The target is a sporulation protein from Bacillota, possibly a single domain of a longer protein. The binder is a minibinder of 77 residues.

Target sequence: MSRKRIKTGIRKVRPRIDLLGRALELPPGTLEKGPHIELSTNREAVVDGCRGVIDYNEDRIKLNLGRGTVTFKGRNLQISSFNQSLAVIRGFILSLEFNM

Starting binder: MEVDIEQKGNELTFSFPNIRVIFDSGEESTSIHLFAEEIPEENPELGEAIFNILMKAAMLGFTADEARKIMEEALEQ

Backbone model:
């Protein structure tokens, strides 16, 4: 078991997806492919790369991302729009869980 | 803001006010869990960024040790 504390800011973490790609020596844009989840607030999430809906009720929404699934848990959850691969989740969001 | 990083075997936890993100690489599956308390107070996007980076790491087959090294580098810059 080990612990560490790091002081950071939100803006410095966001551009780190491309840093991860460079550290792994991947072609440019490789890590920008595949699913991405944006949390505007605890009331709205935008899922890019959604392939379909596996489970849907007011307490839980489970989405197929192709190479895994993401489950939103909370209250009064609904899919407010789903166009092509972009799904918008609204409600009171308590947790997200990615599984593969 | 300060992010606490704790690792216990294959379980890697990032903690900060109102948010906890857990990366768990088991033998047969990998999971990433973000808990947001009722109202995120500061840096609500930090949890989002950590979750997305860990999701990419999981898709690339990273262990908890490897994911920790990448995330520490991202957070320290």
């Amino acid at each position: 078991m080990s612990r560490k504390r790091i002081k950071t800011g939100i803006r410095k973490v966001r551009p780190r997806i491309d840093l991860l790609g460079r550290a792994l020596e991947l072609p440019p844009g490789t890590l920008e492919k595949g699913p991405h989840i944006e949390l505007s607030t605890n009331r709205e999430a935008v899922v890019d790369g959604c392939r379909g809906v596996i489970d849907y009720n007011e307490d839980r929404i489970k989405l197929n991302l192709g190479r895994g699934t993401v489950t939103f848990k909370g209250r009064n959850l609904q899919i407010s729009s789903f166009n092509q691969s972009l799904a918008v989740i609204r409600g009171f969001i308590l947790s997200l869980e990615f599984n593969m | 803001m300060e992010v606490d990083i704790e690792q216990k075997g294959n379980e890697l936890t990032f903690s900060f006010p109102n948010i906890r993100v857990i990366f768990d690489s088991g033998e047969e599956s990998t999971s990433i869990h973000l808990f947001a308390e009722e109202i995120p107070e500061e840096n609500p996007e930090l949890g989002e960024a950590i979750f997305n980076i860990l999701m990419k790491a999981a898709m690339l087959g990273f262990t908890a040790d490897e994911a920790r090294k990448i995330m520490e580098e991202a957070l320290e810059q």

The binder's first strand runs along the target's strand S2–T8, pairing backbone to backbone, while E2 and D4 form salt bridges with the target's R5. Its fourth strand, around T30–L34, pairs with the target's L96–M100. Helix 1 lies across a largely nonpolar surface that includes the target's L31, P35, I37 and F98. Helix 2 reaches the target's K4, I6, T8 and L20, with E72 and E76 both bridging to K4. The structures and binding effects described here are plausible, but they are computed, not measured.

The first variant is Q7L/L75P, and its modelled interface deteriorates greatly. In the parent sequence, Q7 pairs through its backbone with the target's S2 at the end of strand 1, and L75 in helix 2 covers the target's I6 and T8. With both mutations, the model no longer settles on a trustworthy arrangement, so no new contacts can be read. Proline tends to disrupt helices, which may contribute, but the two changes are not separated. The parent sequence stays as it was.

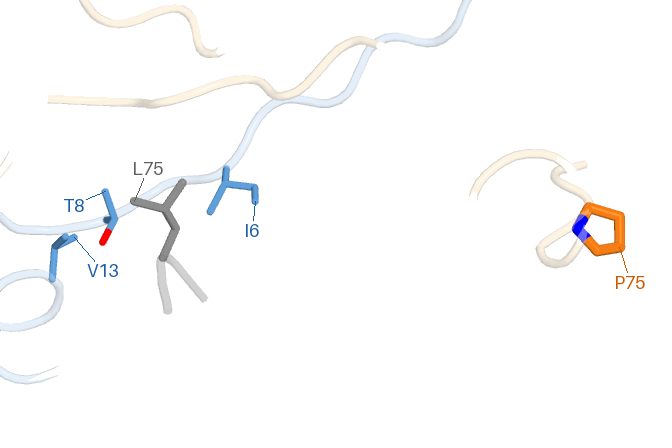
L75P, with the old side chain in gray, the new one in orange and the target's I6, T8 and V13 in blue. Dashes in these pictures mark polar contacts in a single prediction; only those that persist from model to model count as bonds in the text.

The next variant, D4E/L60R, also leaves the modelled interface much worse. E4 trades the salt bridge with the target's R5 for one with R3. In helix 1, L60 rests on the target's L31; R60 still does, and adds a hydrogen bond to the backbone of L24. Meanwhile strand 4 slides, so that T30 pairs with the target's F98 instead of M100. A likely cost is the charge that R60 brings to a nonpolar spot. Neither mutation is kept.

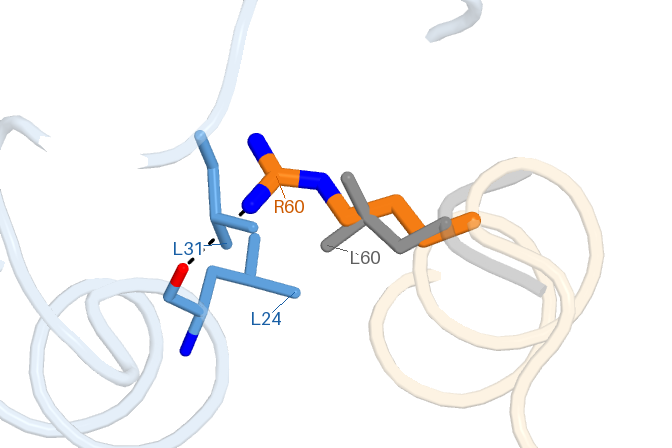
L60R beside the target's L24 and L31.

M1Q/M55I follows, and the modelled interface improves. Q1 keeps the backbone pairing with the target's T8. In helix 1, M55 touches the target's P35 and F98, whereas I55 sits against I37, L39 and L96. Strand 4 slides much as in the previous variant, and S29 gains a hydrogen bond to the target's E97, so the slide alone cannot decide the outcome. The compact, nonpolar isoleucine probably suits its greasy surroundings, though M1Q is not ruled out as a contributor. Both mutations join the parent sequence.

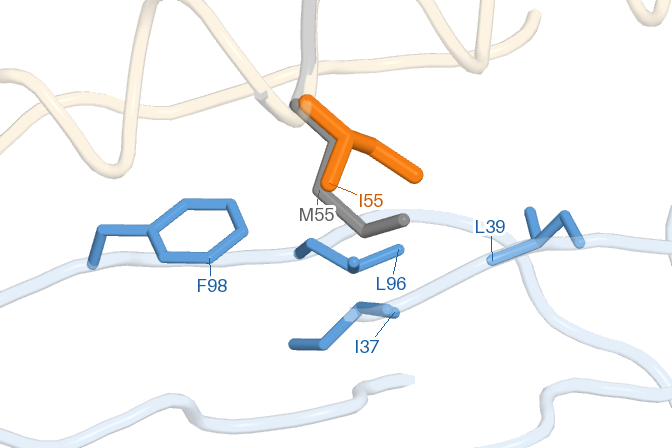
M55I beside the target's I37, L39, L96 and F98.

With I5W/L60V, the modelled interface deteriorates. On strand 1, W5 keeps the backbone pairing with the target's K4 and spreads over S2, R3, K4 and I6, where I5 covers only I6. V60, on helix 1, now merely grazes the target's L31, and E48 loses its hydrogen bond to the backbone of T41. Valine's smaller size may explain the weaker contact at L31; the extra tryptophan contacts evidently don't compensate. The parent sequence is unchanged.

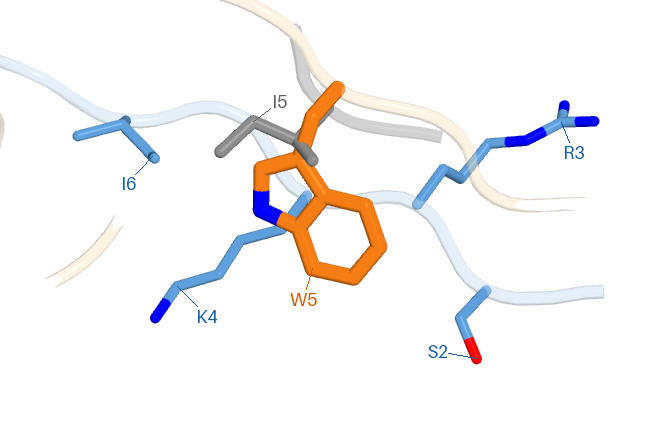
I5W beside the target's S2, R3, K4 and I6.

Four mutations come together in Q1M/H33D/L34F/N52Q, and again the modelled interface is worse. M1 keeps its pairing with the target's T8. On strand 4, D33 hydrogen-bonds to the target's S95 where H33 packed, and F34 reaches L39, I93, L94, S95 and L96, giving up N42. On helix 1, Q52 still lies against the target's E38 but loses the hydrogen bond to the backbone of L39. E48 also lets go of T41. The lost polar contacts may outweigh the added aromatic surface, but no single mutation can be blamed. None is retained.

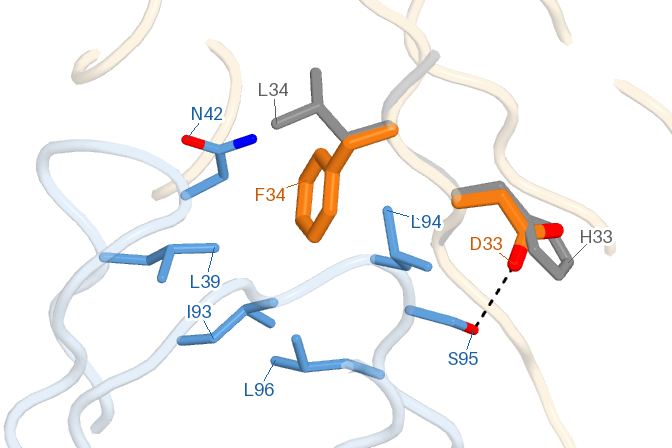
L34F and H33D beside the target's L39, N42, I93, L94, S95 and L96.

K56Y/L75V gives another modelled interface that falls short of the parent sequence. K56, on helix 1, only brushes the target's L31, P35 and H36; Y56 packs against I17, L20 and L31 and hydrogen-bonds to H36. V75, on helix 2, keeps its predecessor's contacts with I6 and T8. The visible loss is elsewhere, in the salt bridge between E72 and the target's K4. That could matter, but the contacts as a whole don't clearly explain the decline. K56 and L75 remain.

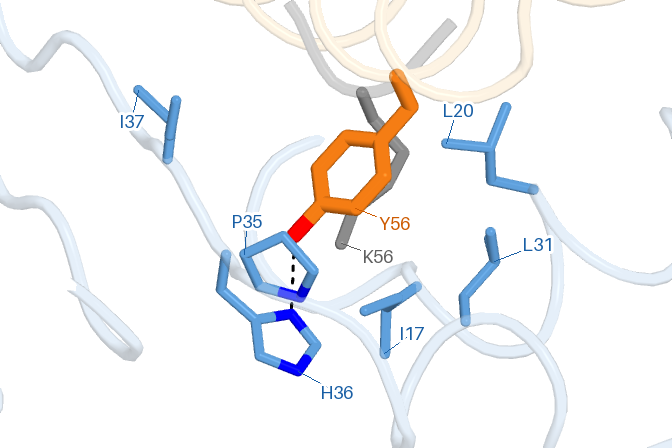
K56Y beside the target's I17, L20, L31, P35, H36 and I37.

For I32Y/K56L, the modelled interface deteriorates sharply. Y32, on strand 4, pairs with the target's F98 and stacks on it, whereas I32 pairs with L96. The strand returns to the starting register, and S29 loses the target's E97. L56 finds no lasting contact on the target. Tyrosine's bulk and polarity may fit this strand poorly, but K56L could also contribute. Both mutations are dropped.

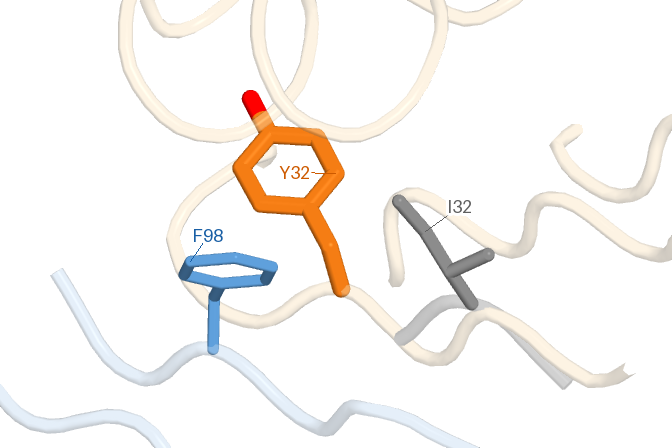
I32Y beside the target's F98.

K69L/I70F leaves the modelled interface about level with the parent sequence. Both positions are on helix 2. L69 lightly touches the target's L24, where K69 has no steady partner, and F70 extends from L20 to L24 and L31. Swapping one nonpolar side chain for a larger one is plausibly tolerated on this leucine-rich patch, yet the wider contact brings no predicted gain. The parent sequence carries on with K69 and I70.

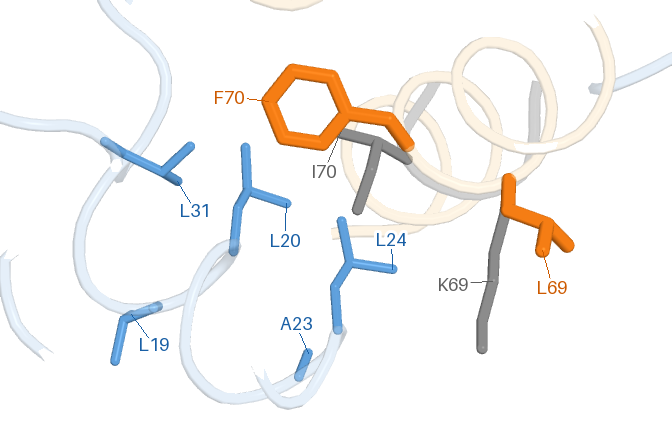
I70F and K69L beside the target's L19, L20, A23, L24 and L31.

In E28K/P44R, the modelled interface improves. K28, in the loop before strand 4, only skims the target's N99, much as E28 did with F98 and N99. P44, at the start of helix 1, has no steady contact, but R44 packs on the target's T41. Nearby, I39 and F51 also reach T41, and A36 gains a backbone hydrogen bond to N42. Arginine's longer side chain may help to cover this edge, though E28K is not tested alone. The parent sequence now includes both.

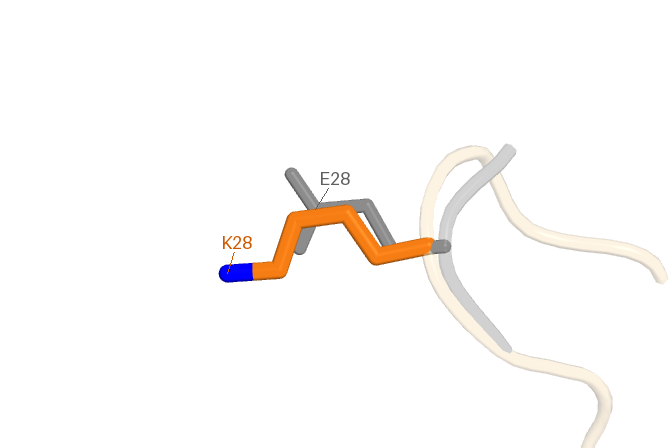
E28K, with no target residue close enough to be drawn.

The modelled interface barely changes with I5L/E48N. L5 keeps the strand pairing with the target's K4 and the packing on I6. On helix 1, N48 gives up packing on the target's T41 but retains S40 and the hydrogen bond to T41's backbone. The similar size and nonpolar character of leucine and isoleucine probably account for the calm at position 5. Neither mutation is carried forward.

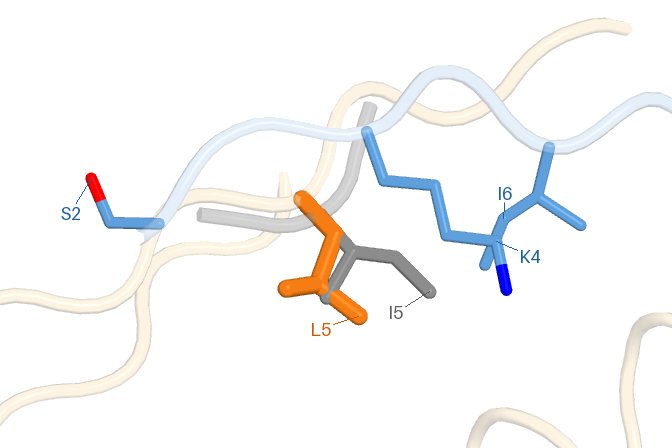
I5L beside the target's S2, K4 and I6.

H33Q/L34I/M59L/R68M improves the modelled interface. On strand 4, Q33 touches the target's L94 and S95 only lightly, and I34 keeps the backbone pairing with L94. On helix 1, L59 holds the target's P35, H36, I37 and F98 and adds M100. On helix 2, M68 gives up a hydrogen bond to the target's S2 and packs on K4 instead. Losing R68's positive charge beside a basic strand may help, but the four mutations are not separated. All enter the parent sequence.

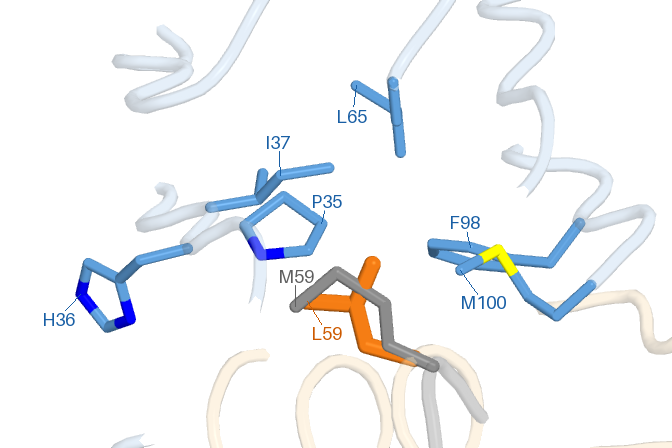
M59L beside the target's P35, H36, I37, L65, F98 and M100.

I5F/I32V has a modelled interface roughly equal to that of the parent sequence. F5 adds packing on the target's K4 while keeping I6 and the backbone pairing. V32 still pairs with the target's L96 but no longer packs on F98, and M68 drops away from K4. The larger side chain at position 5 may offset the smaller one at 32. I5 and I32 stay.

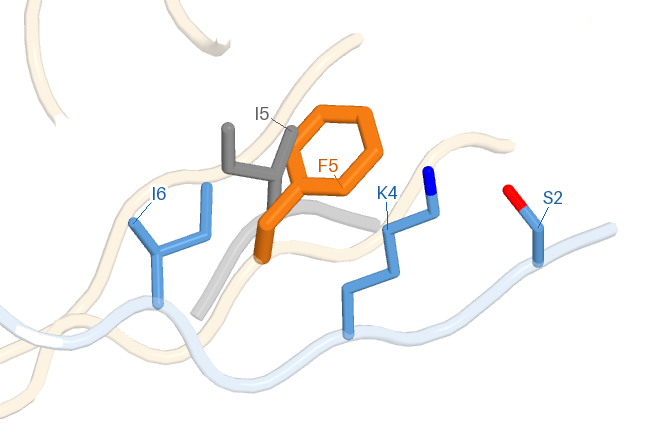
I5F beside the target's S2, K4 and I6.

E37D/I55Y makes the modelled interface much worse. D37, in the loop after strand 4, loses a faint touch on the target's R43 and F92. Y55 exchanges I37, L39 and L96 for P35, still meeting F98. The pose shifts, D4 loses its salt bridge with the target's R5, and I39 leaves T41 and N42. A bulky side chain with a polar hydroxyl is probably a poor match for this nonpolar pocket, although E37D comes with it. The parent sequence is kept.

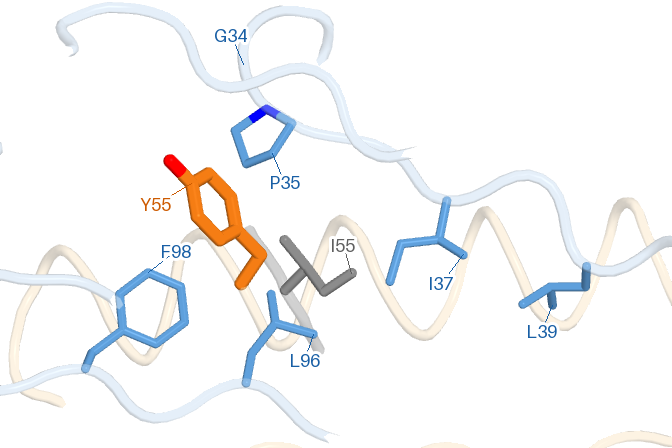
I55Y beside the target's G34, P35, I37, L39, L96 and F98.

With T30V/E45K/I55M/L59I, the modelled interface is essentially unchanged. V30 keeps its pairing with the target's F98. K45 loses both the packing on I10 and the salt bridge with R14. M55 gives up L39 and L96 for P35, and I59 leaves H36 and I37 but gains R67. Strand 1 also moves: Q1 loses its pairing with T8, while V3 pairs with V13. The contacts don't show why so much rearrangement costs so little. None of the four is adopted.

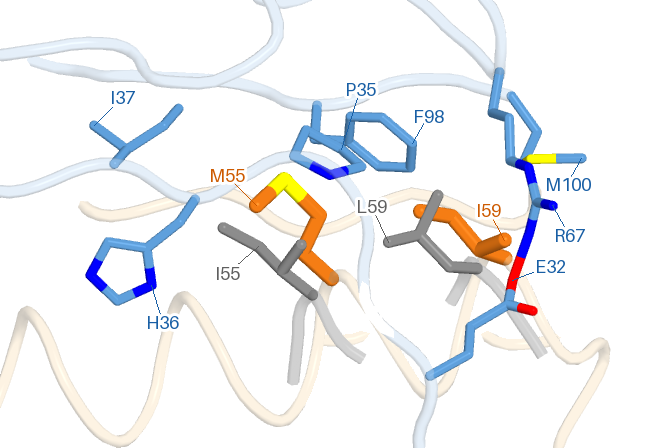
L59I and I55M beside the target's E32, P35, H36, I37, R67, F98 and M100.

Q1P/I34F/R44E/I53T sees the modelled interface deteriorate. P1 only grazes the target's V13, R14 and P15, losing the pairing with T8. F34 widens its contact to L39, I93, S95 and L96. E44 no longer touches T41, and T53, on helix 1, swaps packing on P15 for a hydrogen bond to the backbone of L20. V3 leaves I6 for V13. Proline's lack of a backbone N–H may hinder pairing at position 1, but the other changes remain entangled. The parent sequence persists.

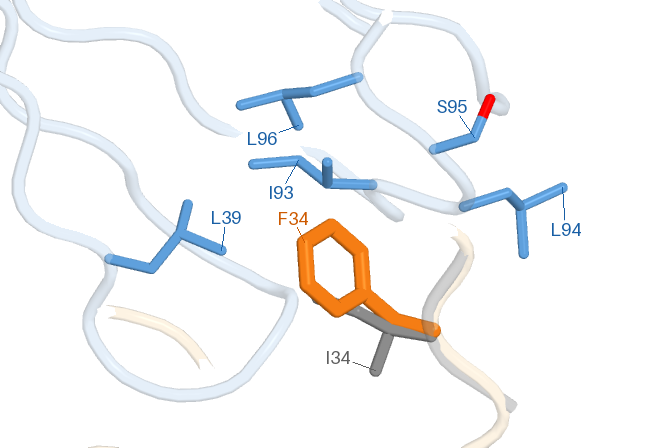
I34F beside the target's L39, I93, L94, S95 and L96.

E2F/I34F also weakens the modelled interface. F2, on strand 1, still packs on the target's R5 and K7 but cannot form E2's salt bridge with K7. F34 again gains broad contact with L39, I93, L94, S95 and L96, while I39 loses N42. The missing negative charge is a plausible cost, though I34F may share it. E2 and I34 remain.

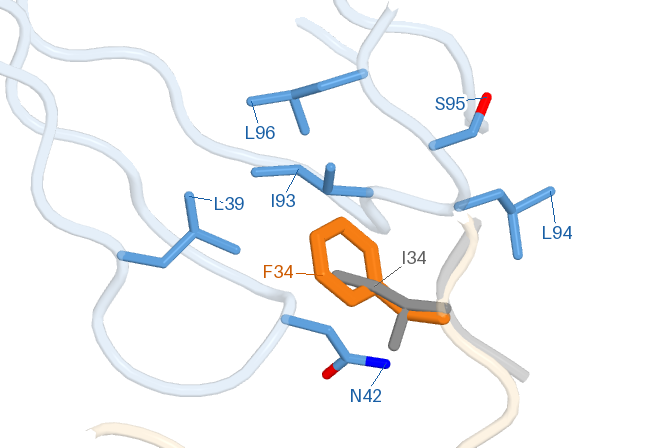
I34F beside the target's L39, N42, I93, L94, S95 and L96.

The best design overall is therefore the H33Q/L34I/M59L/R68M variant, which also carries M1Q, M55I, E28K and P44R. Its modelled interface is far better than that of the starting design.

Final binder: QEVDIEQKGNELTFSFPNIRVIFDSGEKSTSIQIFAEEIPEENRELGEAIFNILIKAALLGFTADEAMKIMEEALEQ

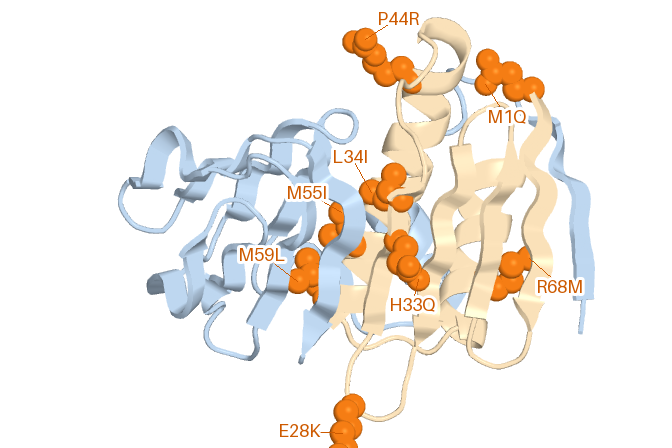
The whole final complex, with the target in pale blue, the binder in pale orange and the side chains that differ from the start as orange spheres.

For this target, the predictions favor a binder that pairs with two exposed strands and covers the nonpolar surface between them. Along the target's basic S2–T8 strand, acidic side chains at E2, D4 and E72 supply matching charge. Position 5 needs a nonpolar side chain: leucine and phenylalanine hold level in their pairs, while tryptophan appears only in a weaker one. On strand 4, I32 and I34 combine backbone pairing with modest bulk. Phenylalanine at 34 recurs in weaker variants despite its many contacts, always alongside other mutations, so it is best treated with caution.

On helix 1, position 55 favors a flexible or branched nonpolar side chain; isoleucine and methionine both feature in good designs, whereas tyrosine accompanies a large loss. Position 59 accepts leucine or isoleucine, and L60 is best left as leucine over the target's L31. R44, E48 and N52 add polar reach around the target's L39–T41, though E48N is tolerated. On helix 2, I70 should stay nonpolar, and L75 should not become proline. More contact is not always better here: several variants gain surface and are still predicted to bind less well.